Side-chain replacements in a minibinder against a PadR domain protein

The target is the transcription regulator PadR N-terminal domain-containing protein from Caldisericum exile.

Target sequence: MLENIFRKKGKNLFITSFFGSKEFLYFYILHLLNERDMYGEEISKAILIVSRGMWYPNPGFIYPVLKKLNSSGFIKGDWIIGETKHPRLVYKITEKGKAYYRNLRKDWKEGIKEFIEILKLIDEEDLL

Starting binder: MKRLSKEAQRIAFFIVNFAPFVELFAEDVEDEEASEESQKALRELYRLLIRLLERLIENAEDDDDDDDELQRQLIRAARRVLRRLRRAEREAS

This is the structural model for those sequences.
């Protein structure tokens, strides 16, 4: 039953097909960068904390995702010299990335009702 | 203490990792001057998540088995998430 809940539905719905996928990483990275600009190390750390190493086998998986977001025009990297005096790559969300993120976030409201039903099932079936 | 099955661990990680996205829903509810229906859904979501995290922690709380690092990490995350959800629920009430 839960396996069907995790399956992709042919839309990029956040809740029902999203968890454990590259689309989840795209969404979460865009969410982080929509809040503030971040160095790659900060993004990697945030993803590792959220995943606890369970959903994404290693932090190195993140860099191909960042490259894809960059090549798609959703984010860009700027080299800056910070307090360390060594250039560091800071990632920023683009206007195209913000539009894509807003579309993904709109699907989120539709998914909340599905998520509540999933939580009720977990509770009723005593799956924990 | 009860050692969680692999399936229960996956379900628990699903709940724990999803909780931050509940905060995104809460922000949307606040920003759009949400309908009664949306506010009700948010309160129900908080109640369900809090209940499930409390049960998860209770089922694992008497654990003196230190060699299950994965379960320890899960329970620490669950406690952190639970505190955030309780605070957010109070502010939403």
């Amino acid at each position: 039953m839960l396996e069907n809940i995790f399956r992709k539905k042919g839309k990029n719905l956040f809740i029902t097909s999203f968890f454990g996928s590259k689309e989840f990483l795209y969404f979460y990275i865009l969410h982080l960068l929509n809040e503030r600009d971040m160095y790659g190390e900060e993004i990697s750390k945030a993803i590792l904390i959220v995943s606890r190493g369970m959903w994404y086998p290693n932090p190195g998986f993140i860099y191909p995702v960042l490259k894809k977001l960059n090549s798609s025009g959703f984010i860009k990297g700027d080299w800056i010299i910070g307090e360390t005096k060594h250039p560091r790559l800071v990632y920023k969300i683009t206007e195209k990335g913000k539009a894509y993120y807003r579309n993904l976030r709109k699907d989120w409201k539709e998914g909340i009702k599905e998520f509540i039903e999933i939580l009720k099932l977990i509770d009723e079936e005593d799956l924990l | 203490m009860k050692r969680l099955s692999k399936e229960a661990q996956r379900i628990a990680f699903f709940i724990v990792n999803f909780a931050p996205f509940v905060e995104l829903f809460a922000e949307d509810v606040e920003d759009e001057e949400a309908s009664e229906e949306s506010q009700k859904a948010l309160r129900e979501l908080y109640r369900l998540l809090i209940r499930l995290l409390e049960r998860l922690i209770e089922n694992a709380e008497d654990d003196d088995d230190d060699d299950d690092e994965l379960q320890r990490q899960l329970i620490r995350a669950a406690r952190r998430v639970l505190r955030r959800l309780r605070r957010a629920e109070r502010e939403a009430s």

All structures and binding changes described here are computed predictions, not measurements.

1. F25->M is predicted to diminish binding relative to the starting binder, which serves as the reference. Both side chains at this position in binder helix 1 rest against target W108 and I112. The contacts alone therefore do not explain the loss, though a rigid ring may fit this hydrophobic surface better than a flexible methionine. The replacement is not kept.

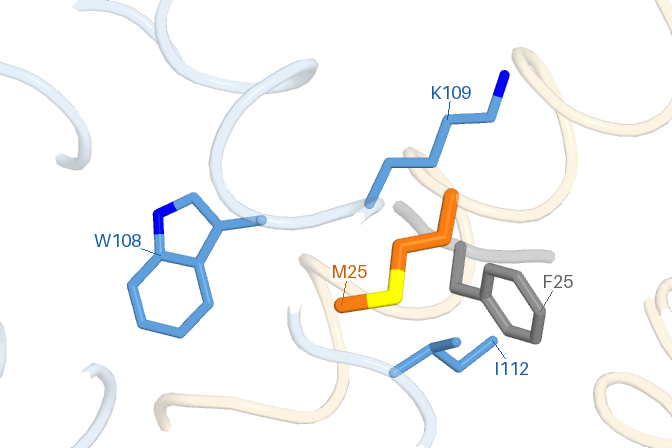
F25->M near target W108, K109 and I112, with the old side chain gray, the new one orange and target residues blue. Dashes in these pictures mark polar contacts in a single prediction; the discussion ignores those that don't recur across predictions.

2. With A8->V + L45->I + L48->G, the modelled interface deteriorates sharply, and the binder can no longer be placed reliably. In the reference, A8 of helix 1 only grazes the target's C-terminus, whereas L45 and L48 of helix 2 cover target I112, F115, I116, L119 and K120. Glycine removes a hydrophobic side chain and tends to destabilize helices, making it a plausible cause, but the three effects cannot be separated. The reference stands.

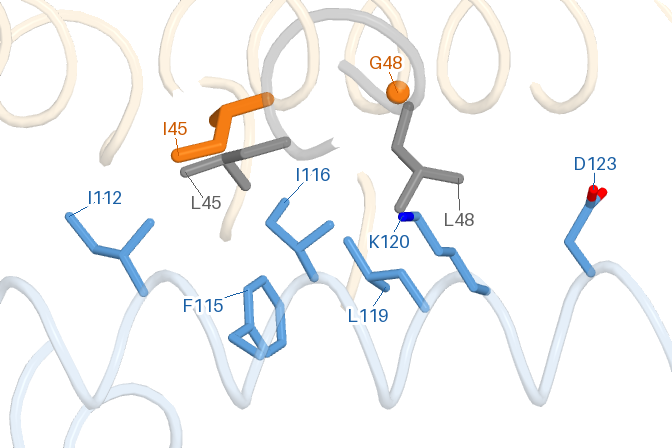
L45->I + L48->G beside target I112, F115, I116, L119 and K120.

3. Predicted affinity decreases for A8->V + F14->W + L56->A, again without a dependable binding arrangement. Binder F14 in helix 1 originally meets target F19, F115 and I118, and binder L56 in helix 2 meets target L128. Tryptophan may crowd the first site and alanine may leave the second uncovered, while A8->V could also contribute. None is retained.

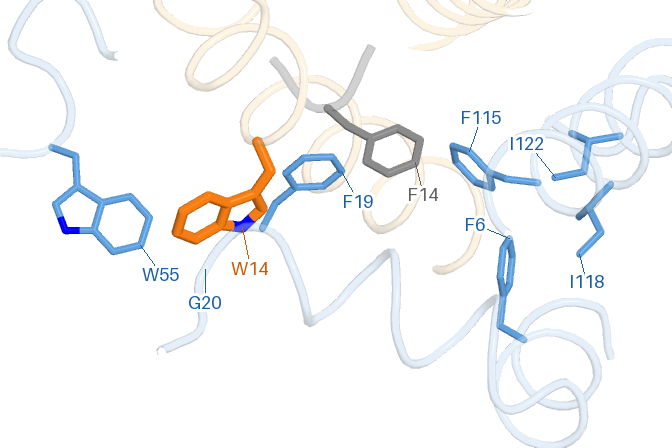
F14->W among target residues including F19, F115 and I118.

4. R55->K leaves predicted binding essentially unchanged. Lysine at this helix 2 position preserves the salt bridges that arginine makes with target D123 and D126, suggesting that either positive side chain suits this acidic patch. The reference keeps R55.

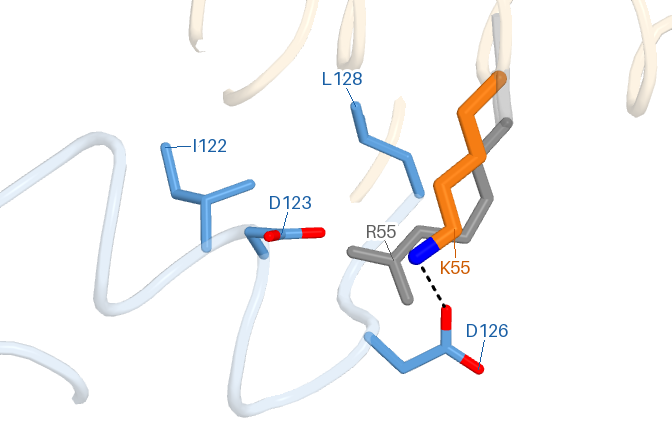
R55->K next to target D123 and D126.

5. The combination A12->E + L24->R + R51->T is predicted to diminish binding greatly, and its position on the target is uncertain. In helix 1 of the reference, A12 brushes target L128, and L24 lies against target R105 with a backbone hydrogen bond. Arginine at 24 would bring like charges together, and threonine at 51 in helix 2 cannot maintain the salt bridge to target D123. Either could matter, but neither is isolated, and the mutant is discarded.

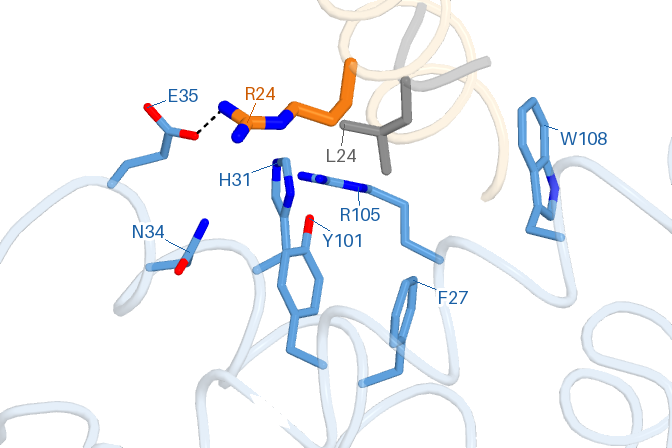
L24->R near target F27, H31, R105 and W108.

6. The modelled interface improves greatly with F18->R + A19->M + F21->L, all in helix 1, and the binder settles into a different position. Binder F18 formerly contacted target I15, W108 and F115. R18 instead hydrogen-bonds to target S21 and the backbone of target S17 and F18, while lying against target F18 and F24. Arginine seems well suited here because its long stem can meet aromatic rings while its tip donates hydrogen bonds to backbone carbonyls. Binder L21 retains the old ring's contacts with target F24 and F27 but exchanges Y28 and W108 for F14, S17 and F18, and binder P20 gains target Y28 and V50. Position 19 has no consistent partner before or after. This mutant alone cannot apportion the credit, and it becomes the reference with all three replacements.

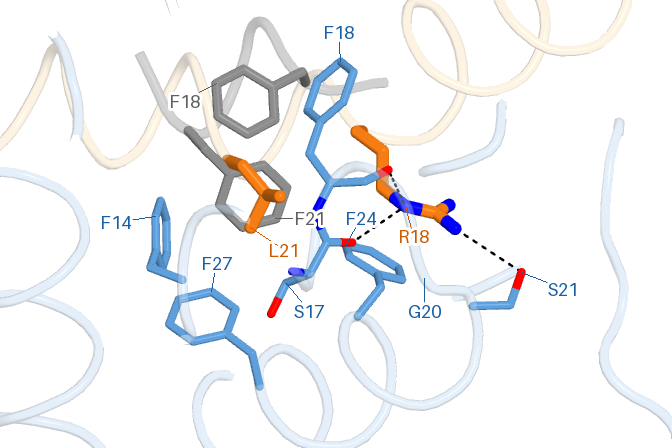
F18->R + F21->L with target F14, S17, F18, S21, F24 and F27.

7. Restoring the original residue with L21->F decreases predicted affinity. The ring keeps target F14, F18, F24 and F27, loses S17 and reaches W108, while binder F14 moves from target F19 toward F6, F115 and I118. The smaller leucine apparently seats helix 1 better in this aromatic cluster, and it stays.

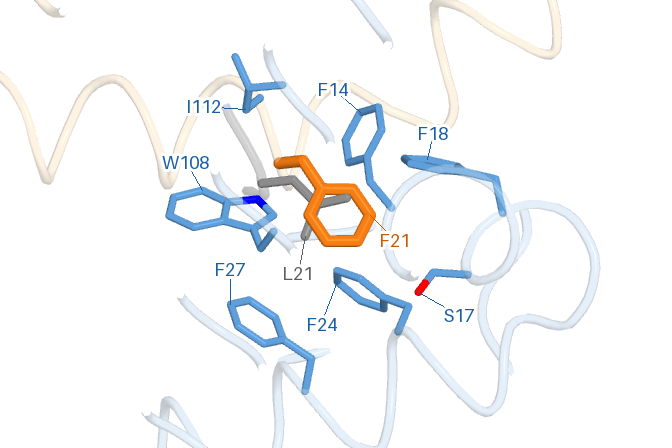
L21->F among target F14, S17, F18, F24, F27 and W108.

8. For F14->R + D28->Y + Q73->F, the modelled interface deteriorates severely. In helix 1, arginine at 14 loses the contacts with target F18 and F19 and finds no lasting substitute. Binder Y28 lies along target R105, W108 and K109 but gives up the aspartate's salt bridge to R105. Position 73 in helix 3 touches target M54 either way. The lost hydrophobic contact and charge pair are likely contributors, in unknown proportion, and the reference is unchanged.

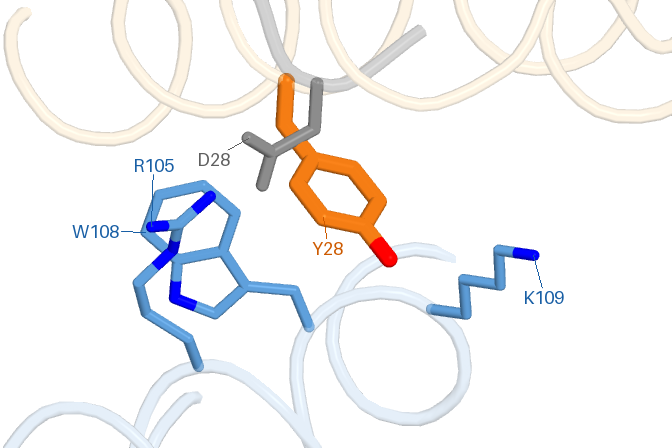
D28->Y alongside target R105, W108 and K109.

9. L70->F has little effect on the modelled interface. The ring in helix 3 makes fuller contact with target M54 than leucine does, but binder Q73 loses its contact with the same residue. One contact may simply substitute for another, and L70 is retained.

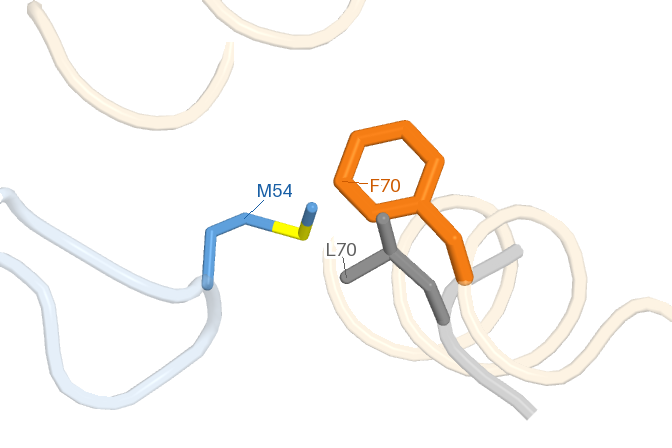
L70->F next to target M54.

10. E44->I is predicted to diminish binding. The glutamate in helix 2 both lies against target I116 and forms a salt bridge with target K120, whereas isoleucine cannot pair with the lysine and hardly reaches I116. Helix 1 also loses contacts, including those from binder R18 to target F24 and binder P20 to target Y28. The charge pair probably helps hold the binder in place, and E44 remains.

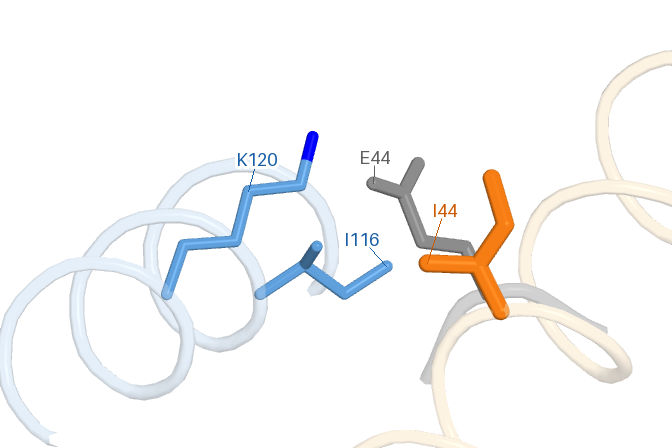
E44->I beside target I116 and K120.

11. Predicted affinity decreases with L21->Y + F25->L + N59->K. Binder Y21 leaves the cluster around target F18, F24 and F27 for I15, W108, G111 and F115, hydrogen-bonding to the backbone of target W108 and I112. Binder L25 keeps target I112 but loses W108 and K109, while K59 in helix 2 preserves a hydrogen bond to the backbone of target L128. The result agrees with the single replacements that favored leucine at 21 and phenylalanine at 25, although individual effects are unresolved here. The mutant is set aside.

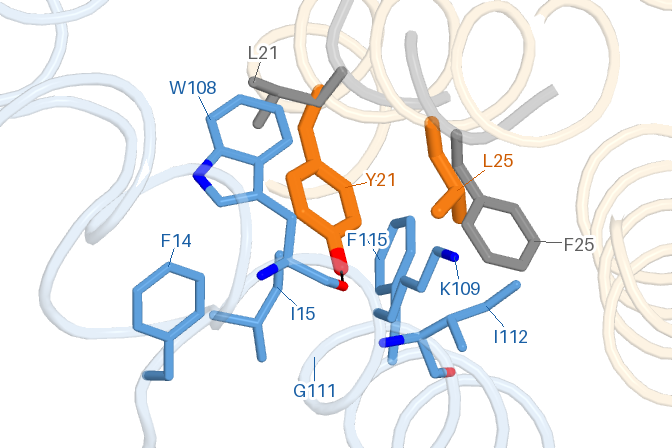
L21->Y + F25->L near target I15, W108, G111, I112 and F115.

12. F14->L is predicted to boost binding. Leucine at this helix 1 position contacts target F18 and F19, just as phenylalanine does, and binder V16 gains a contact with target R52. So small a difference does not clearly explain the gain, but a more compact hydrophobic side chain may fit the two rings more comfortably. This mutant becomes the reference.

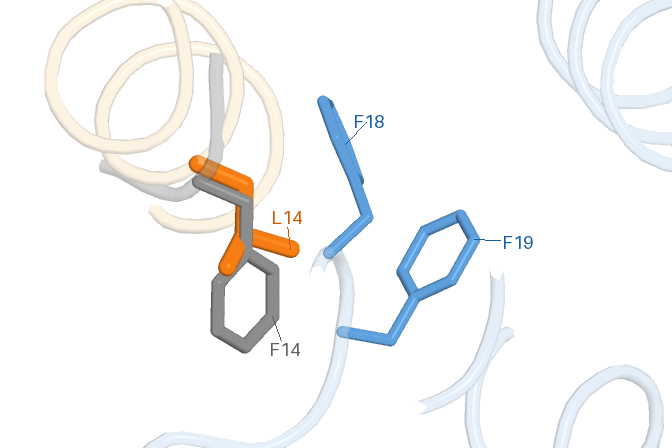
F14->L against target F18 and F19.

13. With N17->Y + L24->M + A41->D, predicted affinity decreases steeply and the binder is repositioned. In helix 1, residue 17 moves from target S51 to M54 and W55. Binder M24 keeps target F27, H31 and the backbone hydrogen bond to R105, but trades side-chain contact with R105 and W108 for Y28. In helix 2, D41 adds a salt bridge to target K113. The new contacts apparently fail to offset the displacement, which separates binder L14 from target F18 and binder V16 from target R52. No single replacement can be blamed, and none is kept.

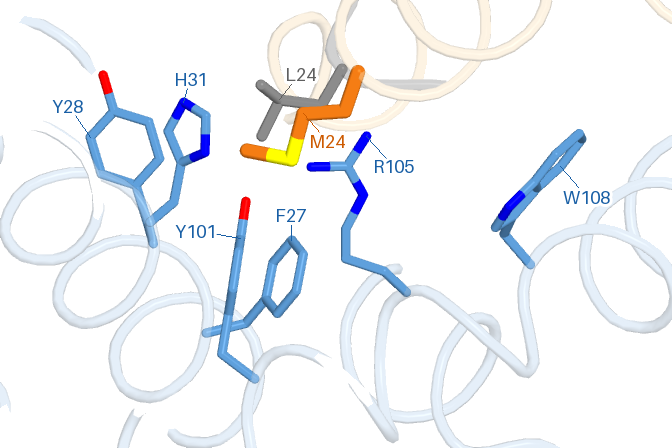
L24->M near target F27, Y28, H31, R105 and W108.

14. Predicted binding stays about level with L56->F. This helix 2 leucine has no stable partner in the current reference, and the larger ring reaches target L128, while binder V16 loses target R52. Extra contact with the target's last residue seems to offer little, so L56 stays.

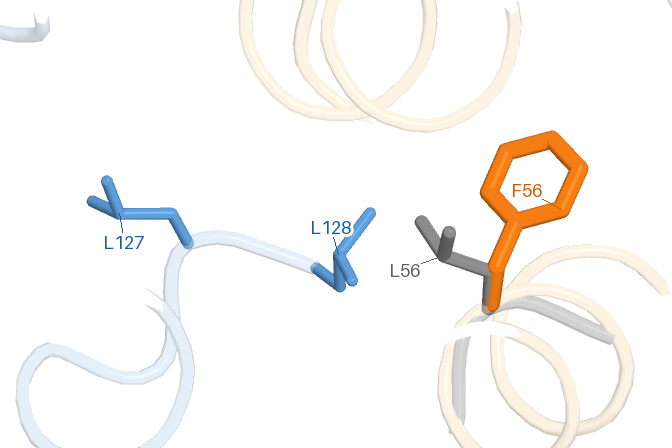
L56->F beside target L127 and L128.

15. The modelled interface deteriorates sharply on reverting R18->F. The ring returns to target I15, W108 and F115 and still touches target F18, but it cannot make arginine's hydrogen bonds to the backbone of target S17 and F18. Binder L14 also loses target F18. This single replacement shows that R18 matters greatly to the prediction, probably because its hydrogen bonds set the position of helix 1. R18 is retained.

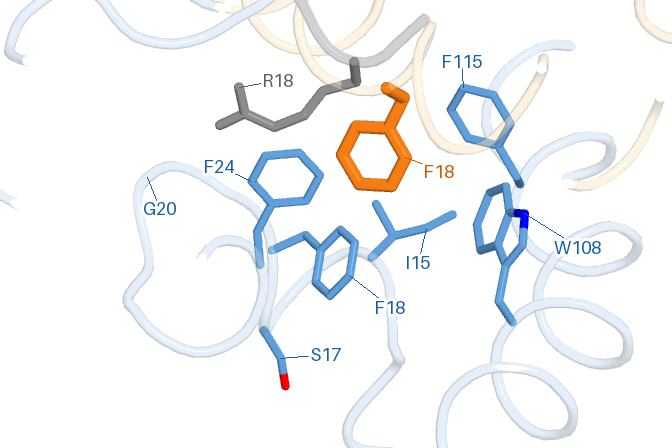
R18->F among target I15, S17, F18, F24, W108 and F115.

16. E7->D + R18->Y + L70->E is predicted to diminish binding substantially. Binder Y18 occupies much the same site as phenylalanine did, and hydrogen-bonds to the backbone of target I15 instead of S17 and F18. Binder positions 7 and 70 remain marginal, only skimming target M1 and L2, and M54, respectively. Loss of the arginine is the likeliest cause, though it is not isolated here, and the reference stands.

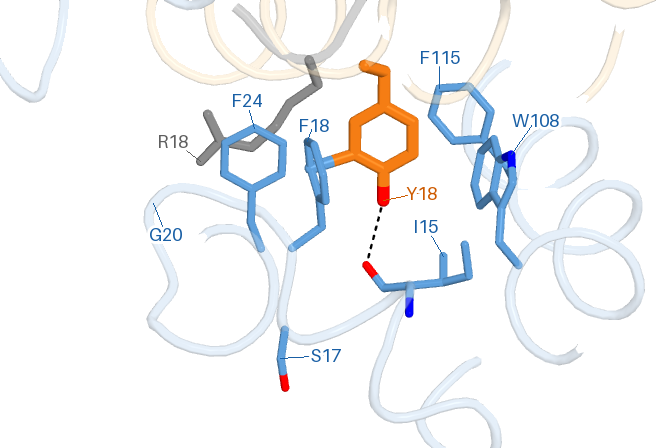
R18->Y among target I15, S17, F18, F24, W108 and F115.

The best design is mutant 12, which carries F14->L + F18->R + A19->M + F21->L. Its modelled interface is confident and much improved over the start.

Final binder: MKRLSKEAQRIAFLIVNRMPLVELFAEDVEDEEASEESQKALRELYRLLIRLLERLIENAEDDDDDDDELQRQLIRAARRVLRRLRRAEREAS

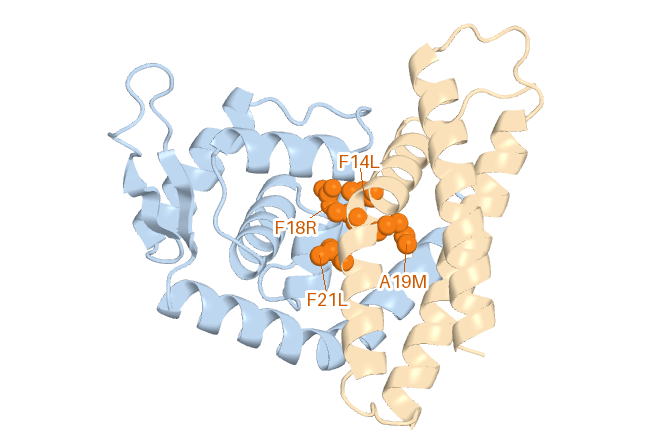
The final complex, with the target pale blue, the binder pale orange and side chains that differ from the start as orange spheres.

Against this target, the predictions favor an arginine at binder position 18 that hydrogen-bonds to the backbone of target S17 and F18. Around it, they prefer leucine to phenylalanine at 14, against target F18 and F19, and at 21, in the cluster that includes target F24 and F27. Smaller is not always favored, since phenylalanine outperforms methionine at 25, over target W108 and I112. Binder L24 contacts target F27, H31, R105 and W108, and L45, L48, L49 and L52 cover the hydrophobic strip of target F115, I116 and L119, though none of these leucines is tested alone.

Complementary charges border this core. Binder D28, E32, E37 and E44 pair with target R105, K109, K113 and K120, with direct support for keeping E44. Binder R51 and R55 face the acidic patch of target D123 and D126, where lysine serves about equally at 55. The predictions argue against aromatic residues at 14, 18 and 21 and, less firmly, against placing a charge at 14 or 24 or removing the side chain at 48. Added bulk at the peripheral positions 56 and 70 brings no predicted benefit.